# Mutating a minibinder against a Paenibacillus DUF4367 protein

The target is a DUF4367 domain-containing protein from Paenibacillus, and the sequence used may cover only one domain: MLKSIALSLSILTHAVFGFSISDDTKIQELRKNITFKLFTPSYFDTATNYEIKIPAQIEKNMPEVKDVIINYFDSKGEYVFGVTQIKSFSFEPRGEQVIINGVKGWYEPYLGKEPTGARLKWIQSGTYLELDTINLSKDSLLRIAKSMKIIK

The starting design is a helical minibinder of 90 residues: MTEEELEIAKKVSKKYLDKYIKELDENLKDVDKLDDLFTQAFFEFAKYVKEKGYPTKGFLDVLMKAFKERYPDNPDVLDVAAPVYLRYYN

Here is the predicted structure of the unmutated complex.
């Protein structure tokens, strides 16, 4: 009885600690060619998997990395949200102003011109951060954004 | 992807290219407008493809190829499209 309970708690603990991209081998290699601060969320909503996307030209030539895109998926392989990170990028403010980690961010309850999906944009410590989602609520998206911590 | 799916992907990709081409052409030097237009195009396309049960990666590749073929002399436009395409390439 007690051994079964302890095993269940151990599995839960490993799942919580094992999901961060901070120790990902591809992230560690990309950091060698990055001149801006890179972030990872610590809250993931329903996401349990991720995929790191970089432009094919960067992989081929190994020049300065300009963009890091990480897509997050649930256990069924369904897209939950994406994180785009770019060295300081100006953008025209649009949508609802929010506060994320002490700075202004902008929440759009749409992707492009269509009233579906959502996007959240801000600059944190010199990095342009963008979250994109098809189905997450505003509150979930903001919680992800507020959970962003620097990858050391 | 089947040959039938590839032909559908080409037809749907042309539809989405044609839907956005005027606004894209009018904003070739406006990075923010291009980002919005490509975001809307790729999002709407990916949503349609997923709702139909088509292979999303293969269909997105066909749309991205259509944009590359439309803008062979505008690498700056394609540099805006590429990260947007990657957001939905799943």
């Amino acid at each position: 009885m007690l051994k079964s309970i302890a095993l269940s708690l151990s599995i839960l603990t490993h799942a919580v600690f094992g999901f961060s991209i901070s120790d990902d081998t591809k992230i560690q290699e990309l950091r060698k060619n990055i001149t801006f601060k890179l972030f990872t969320p610590s809250y993931f909503d329903t996401a349990t998997n991720y995929e790191i996307k970089i432009p094919a030209q960067i992989e081929k030539n190994m020049p300065e990395v300009k963009d890091v895109i990480i897509n997050y998926f649930d256990s069924k392989g369904e897209y939950v949200f994406g994180v785009t990170q770019i060295k300081s990028f100006s953008f025209e403010p649009r949508g609802e102003q929010v506060i994320i980690n002490g700075v202004k961010g902008w929440y759009e309850p749409y992707l492009g011109k269509e009233p579906t999906g959502a996007r959240l944009k801000w600059i944190q410590s010199g990095t342009y951060l963008e979250l994109d989602t098809i189905n997450l609520s505003k509150d979930s998206l903001l919680r992800i954004a507020k959970s962003m911590k620097i990858i050391k | 992807m089947t040959e039938e799916e590839l032909e559908i992907a080409k037809k749907v990709s042309k539809k989405y290219l044609d839907k956005y081409i005027k606004e894209l052409d009018e904003n070739l030097k406006d990075v923010d407008k291009l980002d919005d237009l490509f975001t809307q195009a790729f999002f709407e396309f990916a949503k349609y493809v997923k709702e139909k049960g088509y292979p999303t990666k293969g269909f997105l590749d066909v749309l991205m190829k259509a944009f590359k073929e439309r803008y062979p002399d505008n690498p700056d436009v394609l540099d805006v499209a590429a990260p947007v395409y990657l957001r939905y390439y799943n």

The target site combines strands and loops. The strands carry many charged and polar residues, including E51, K53, N71, R119, E130 and D132, while the loops add hydrophobic side chains such as P55, I58, Y79, L111 and I134.

All structures and outcomes here come from a predictive model, and real binding may differ. Each round compares a variant with the parent, meaning the best design so far. Mutations always refer to the binder.

Round 1. N90K puts a positive side chain on the binder's last residue. The starting design has no reliable placement on the target, so the contacts of N90 are unknown. The variant is predicted to bind more weakly and is set aside. Its placement is also uncertain, leaving no structural explanation.

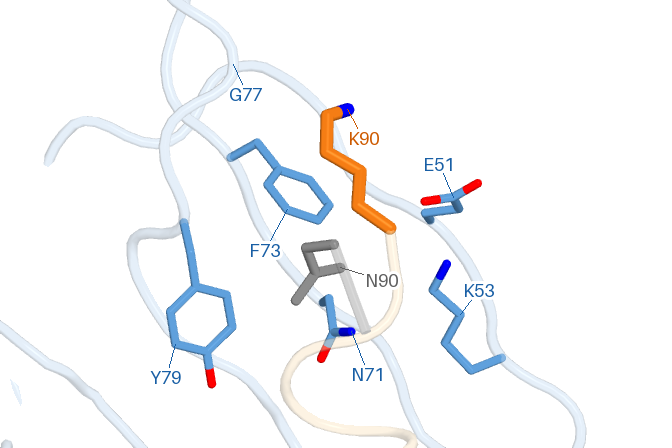
N90K near target F73 and Y79, with the old side chain in gray, the new one in orange and target residues in blue. Each close-up shows one of several predicted models, with close polar atoms joined by dashes; the description keeps to bonds found in a majority of the models.

Round 2. F43M exchanges an aromatic ring in helix 2, with no known partners, for a flexible hydrophobic chain. Predicted binding is weaker, and F43 stays. The model again settles on no binding mode that could show why.

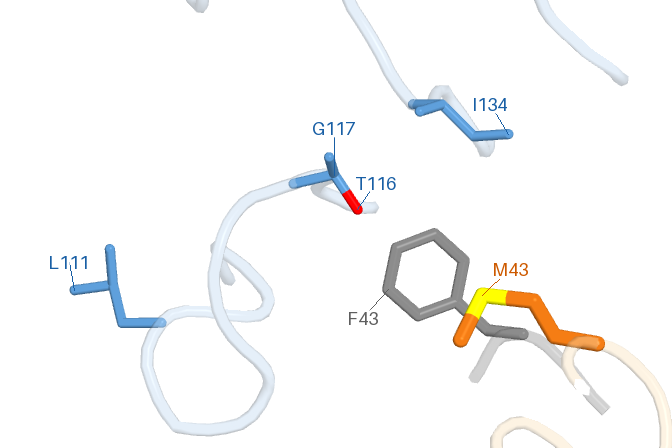
F43M with target L111, T116, G117 and I134.

Round 3. P83D/R87Y/Y89F adds an acid and removes a base in helix 4, and takes a hydroxyl from the tail. None of the old residues has assignable contacts. Together the mutations are predicted to make the design bind more weakly, and all are dropped. The complex remains unresolved, and their effects cannot be separated.

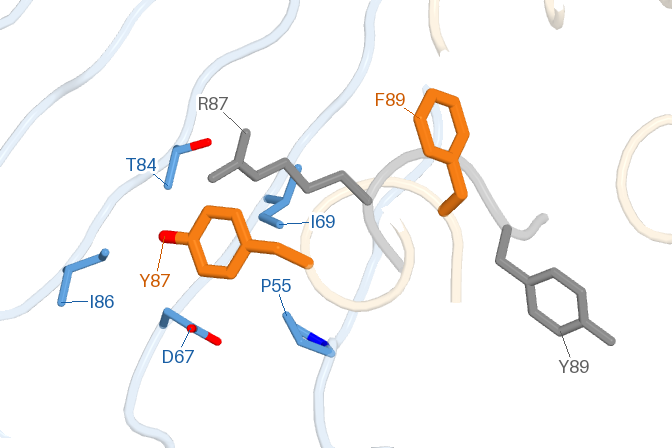
R87Y and Y89F near target P55, I69 and T84, with the old binder laid onto the new pose.

Round 4. R87Q replaces the same arginine, its partners still unknown, with a neutral amide. This variant is expected to bind more weakly, so R87 remains. The positive charge may be useful, but there is no dependable structure to confirm it.

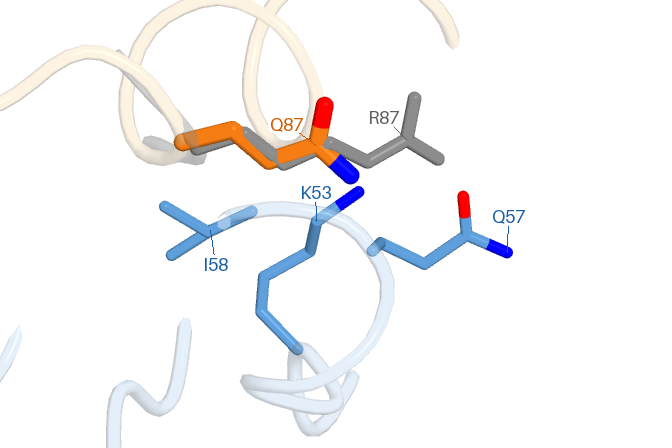
R87Q near target K53, Q57 and I58, with the old binder superimposed on the new pose.

Round 5. N90F exchanges the polar terminal residue, which has no established contacts, for an aromatic one. The design is predicted to bind much more tightly and becomes the parent. It now adopts a well-defined pose, with F90 against target F73, Y79 and I134. This hydrophobic patch probably anchors the ring in a way that neither asparagine nor lysine can match.

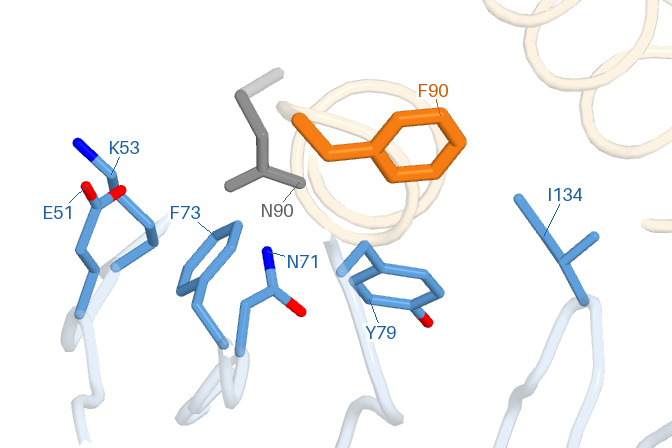
N90F with target F73, Y79 and I134.

Round 6. K33D/Y88V/F90W alters helix 2 and the C-terminal end. In the parent, K33 has no consistent target contact, Y88 lies against target L111 and hydrogen-bonds to D132, and F90 occupies its patch. Predicted binding is much weaker, and the variant is discarded. The defined pose disappears. Valine cannot make tyrosine's hydrogen bond, and tryptophan may be too large, but this round isolates neither effect.

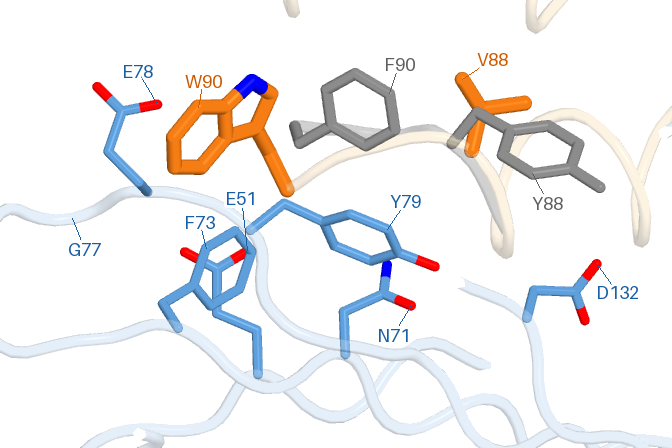
F90W and Y88V near target F73, Y79 and D132, with the variant laid onto the parent's pose.

Round 7. L86V shortens a helix 4 residue that rests on target K53 and P55 and makes a backbone hydrogen bond to target N71. The model predicts that it binds much more weakly, so leucine is retained. No reliable pose survives. Valine probably lacks the necessary reach, and its β-branching is less suited to a helix.

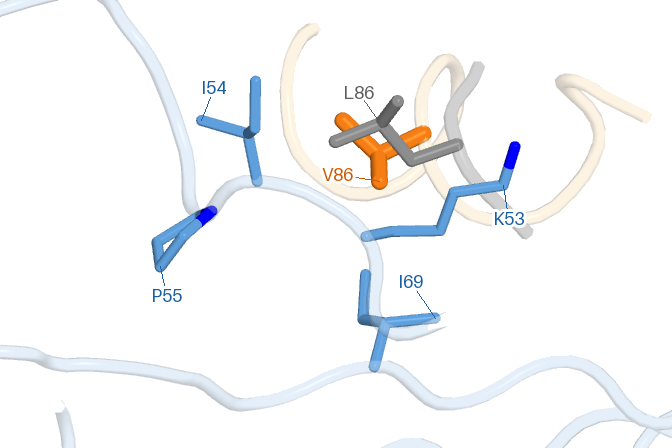
L86V with target K53, I54, P55 and I69.

Round 8. F90P substitutes proline for the ring that contacts target F73, Y79 and I134. Much weaker binding is predicted, and the parent stands. The binder can no longer be placed with confidence, which supports the idea that F90 serves as an anchor.

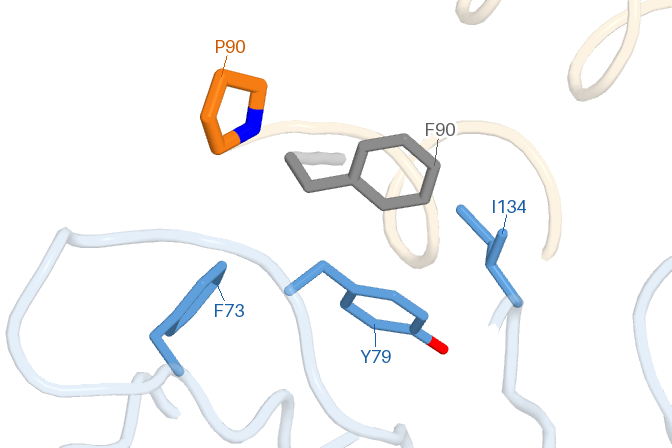
F90P with target F73, Y79 and I134.

Round 9. P75F enlarges a residue early in helix 4 that only grazes target I58. The variant is predicted to bind much more weakly and is dropped. Its pose becomes uncertain. So slight a contact does not explain the loss; proline may help shape the start of the helix, or phenylalanine may not fit.

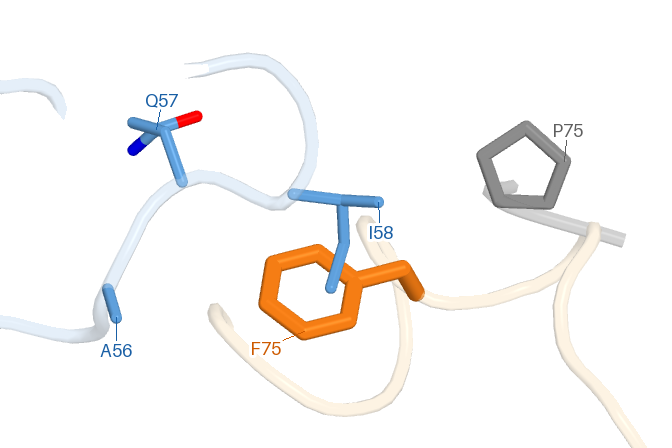
P75F near target A56, Q57 and I58, with the variant superimposed on the parent's pose.

Round 10. T39H changes a helix 2 residue that touches target L111 and hydrogen-bonds to target R119. With histidine, the design is expected to bind much more weakly, so T39 stays. The model loses its clear binding mode, perhaps because the ring crowds a space suited to a small side chain.

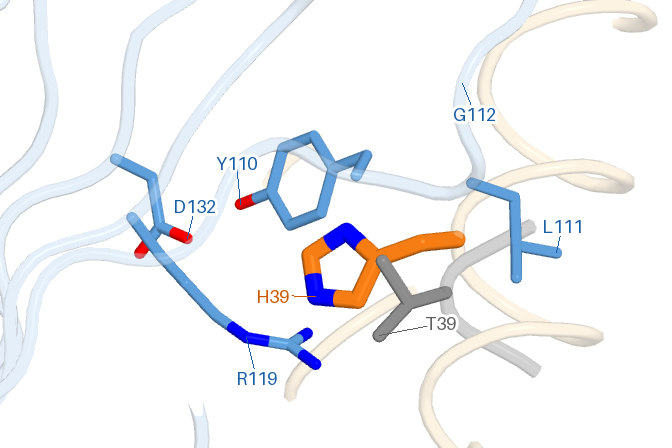
T39H with target L111, R119 and D132.

Round 11. K33D, now alone, reverses a charge that has no lasting target partner. It is predicted to bind more weakly and is not kept. D33 gains a salt bridge to target R94 but sits near target E92, while binder K57 approaches target K53. These like-charge pairings may outweigh the new bridge. The loss is smaller than in round 6, suggesting that Y88V, F90W or both contributed there.

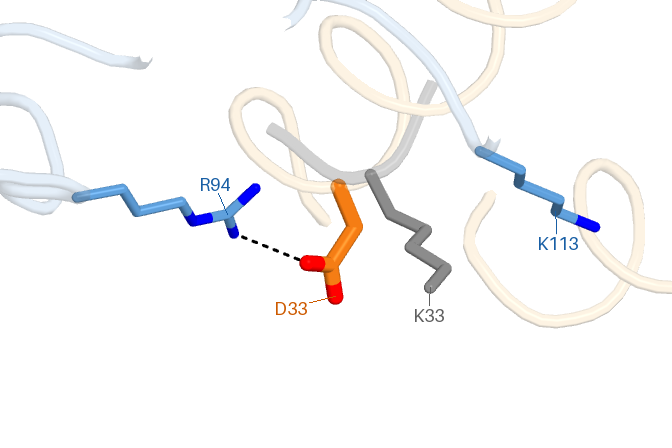
K33D with target R94 and K113.

Round 12. R87K changes the shape of a positive side chain. The arginine hydrogen-bonds to target T84, forms a salt bridge with E130 and lies near the target's positive R119. The lysine variant is predicted to bind more tightly and becomes the parent. K87 keeps the bridge, rests against T84 and remains near R119. That target arginine gains a hydrogen bond from binder Y88 and loses its salt bridge to binder D36. The slimmer lysine may let this polar network settle more favorably while preserving the charge that glutamine lacked.

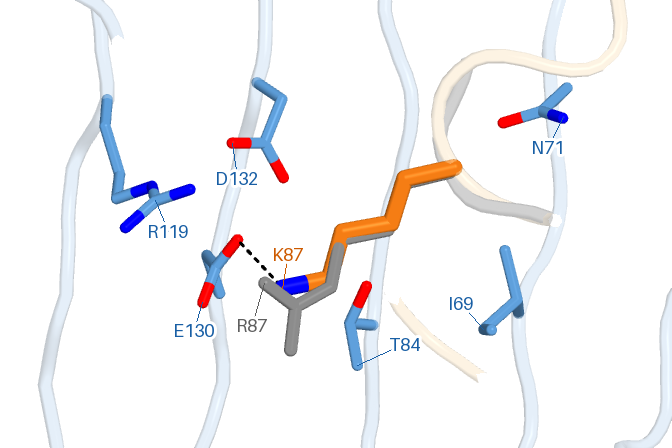
R87K with target T84, R119, E130 and D132.

Round 13. D35E/T39W/K47T changes three positions in helix 2. D35 has no persistent contact, T39 now only brushes target L111 and R119, and K47 just reaches target T116. The combination is predicted to bind much more weakly and is rejected. It has no dependable pose. Crowding by W39 would agree with round 10, although the other mutations may contribute.

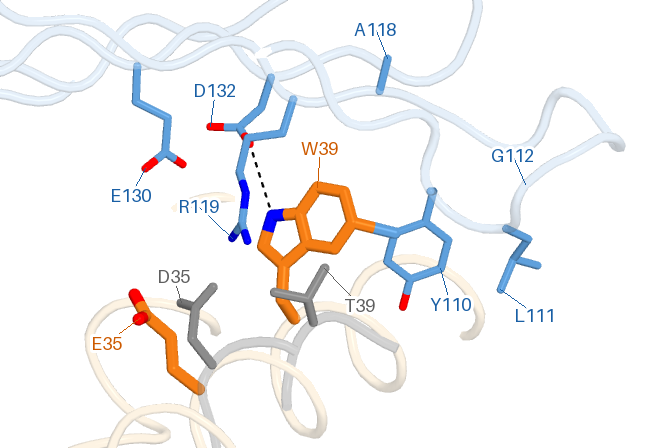
T39W and D35E with target L111, G112 and R119.

Round 14. Q40E/K47L/A82I spans helices 2 and 4. Q40 lies against target K113, while K47 and A82 make only glancing contact with target T116 and P55, respectively. Tighter binding is predicted, and all three mutations pass into the parent. E40 forms a salt bridge with target K113 and also touches G112. L47 meets target T116 and I134, and I82 covers target P55 and I58. Elsewhere, binder F43 gains contact with target G117 and binder P75 with target E59, though binder D79 also comes near that acid. Charge pairing and fuller hydrophobic packing probably account for the gain, but no single mutation can be credited.

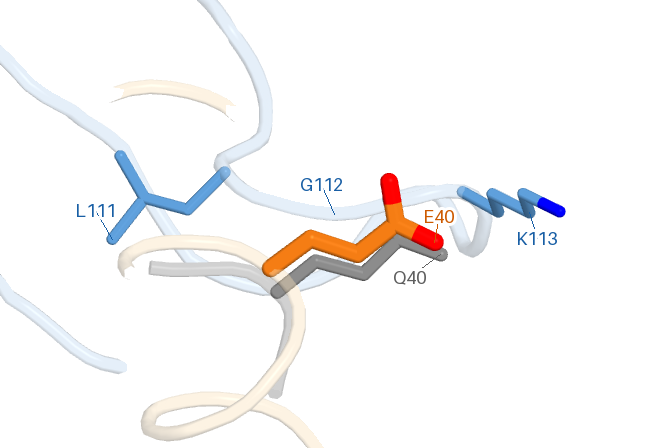
Q40E with target L111, G112 and K113.

Round 15. L86E places an acid where leucine contacts target K53 and P55 and makes a backbone hydrogen bond to N71. The variant is predicted to bind much more weakly, so L86 stays. The pose shifts, leaving E86 near the target's negative D67. Binder K87 picks up target I69, but binder F43, L47 and P75 lose their respective contacts with G117, T116 and I58. Taken with L86V, this suggests that the position needs both leucine's shape and its hydrophobicity.

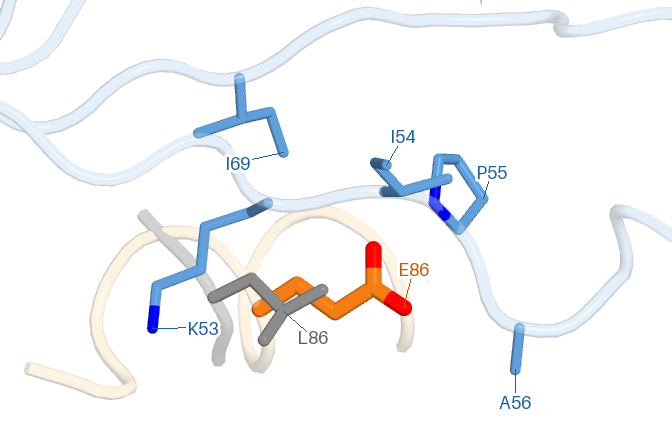
L86E with target K53, P55 and I69.

The best design carries Q40E/K47L/A82I/R87K/N90F, has a confidently modelled interface and is predicted to bind much more tightly than the start: MTEEELEIAKKVSKKYLDKYIKELDENLKDVDKLDDLFTEAFFEFALYVKEKGYPTKGFLDVLMKAFKERYPDNPDVLDVAIPVYLKYYF

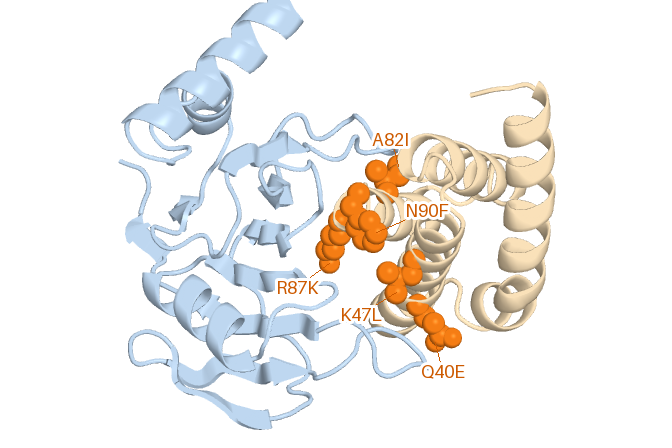
The final complex, with the target in pale blue, the binder in pale orange and side chains that differ from the start as orange spheres.

Against this target, the predictions favor a binder anchored through helix 4 and its tail. They call for phenylalanine at 90 against target Y79 and I134, leucine at 86 against target K53 and P55, and a positive residue at 87, preferably lysine, to pair with target E130. Binder Y88 adds hydrogen bonds to target R119 and D132, although it was never mutated alone.

Helix 2 supplies a second contact surface, where F43 lies against target L111, T116, G117 and I134. The predictions also favor, as a group, an acid at 40 facing target K113 and branched hydrophobic residues at 47 and 82 against the target's loops. They disfavor bulky rings at binder positions 39 and 75, aspartate at 33, valine or glutamate at 86, and loss of the phenyl ring at 90.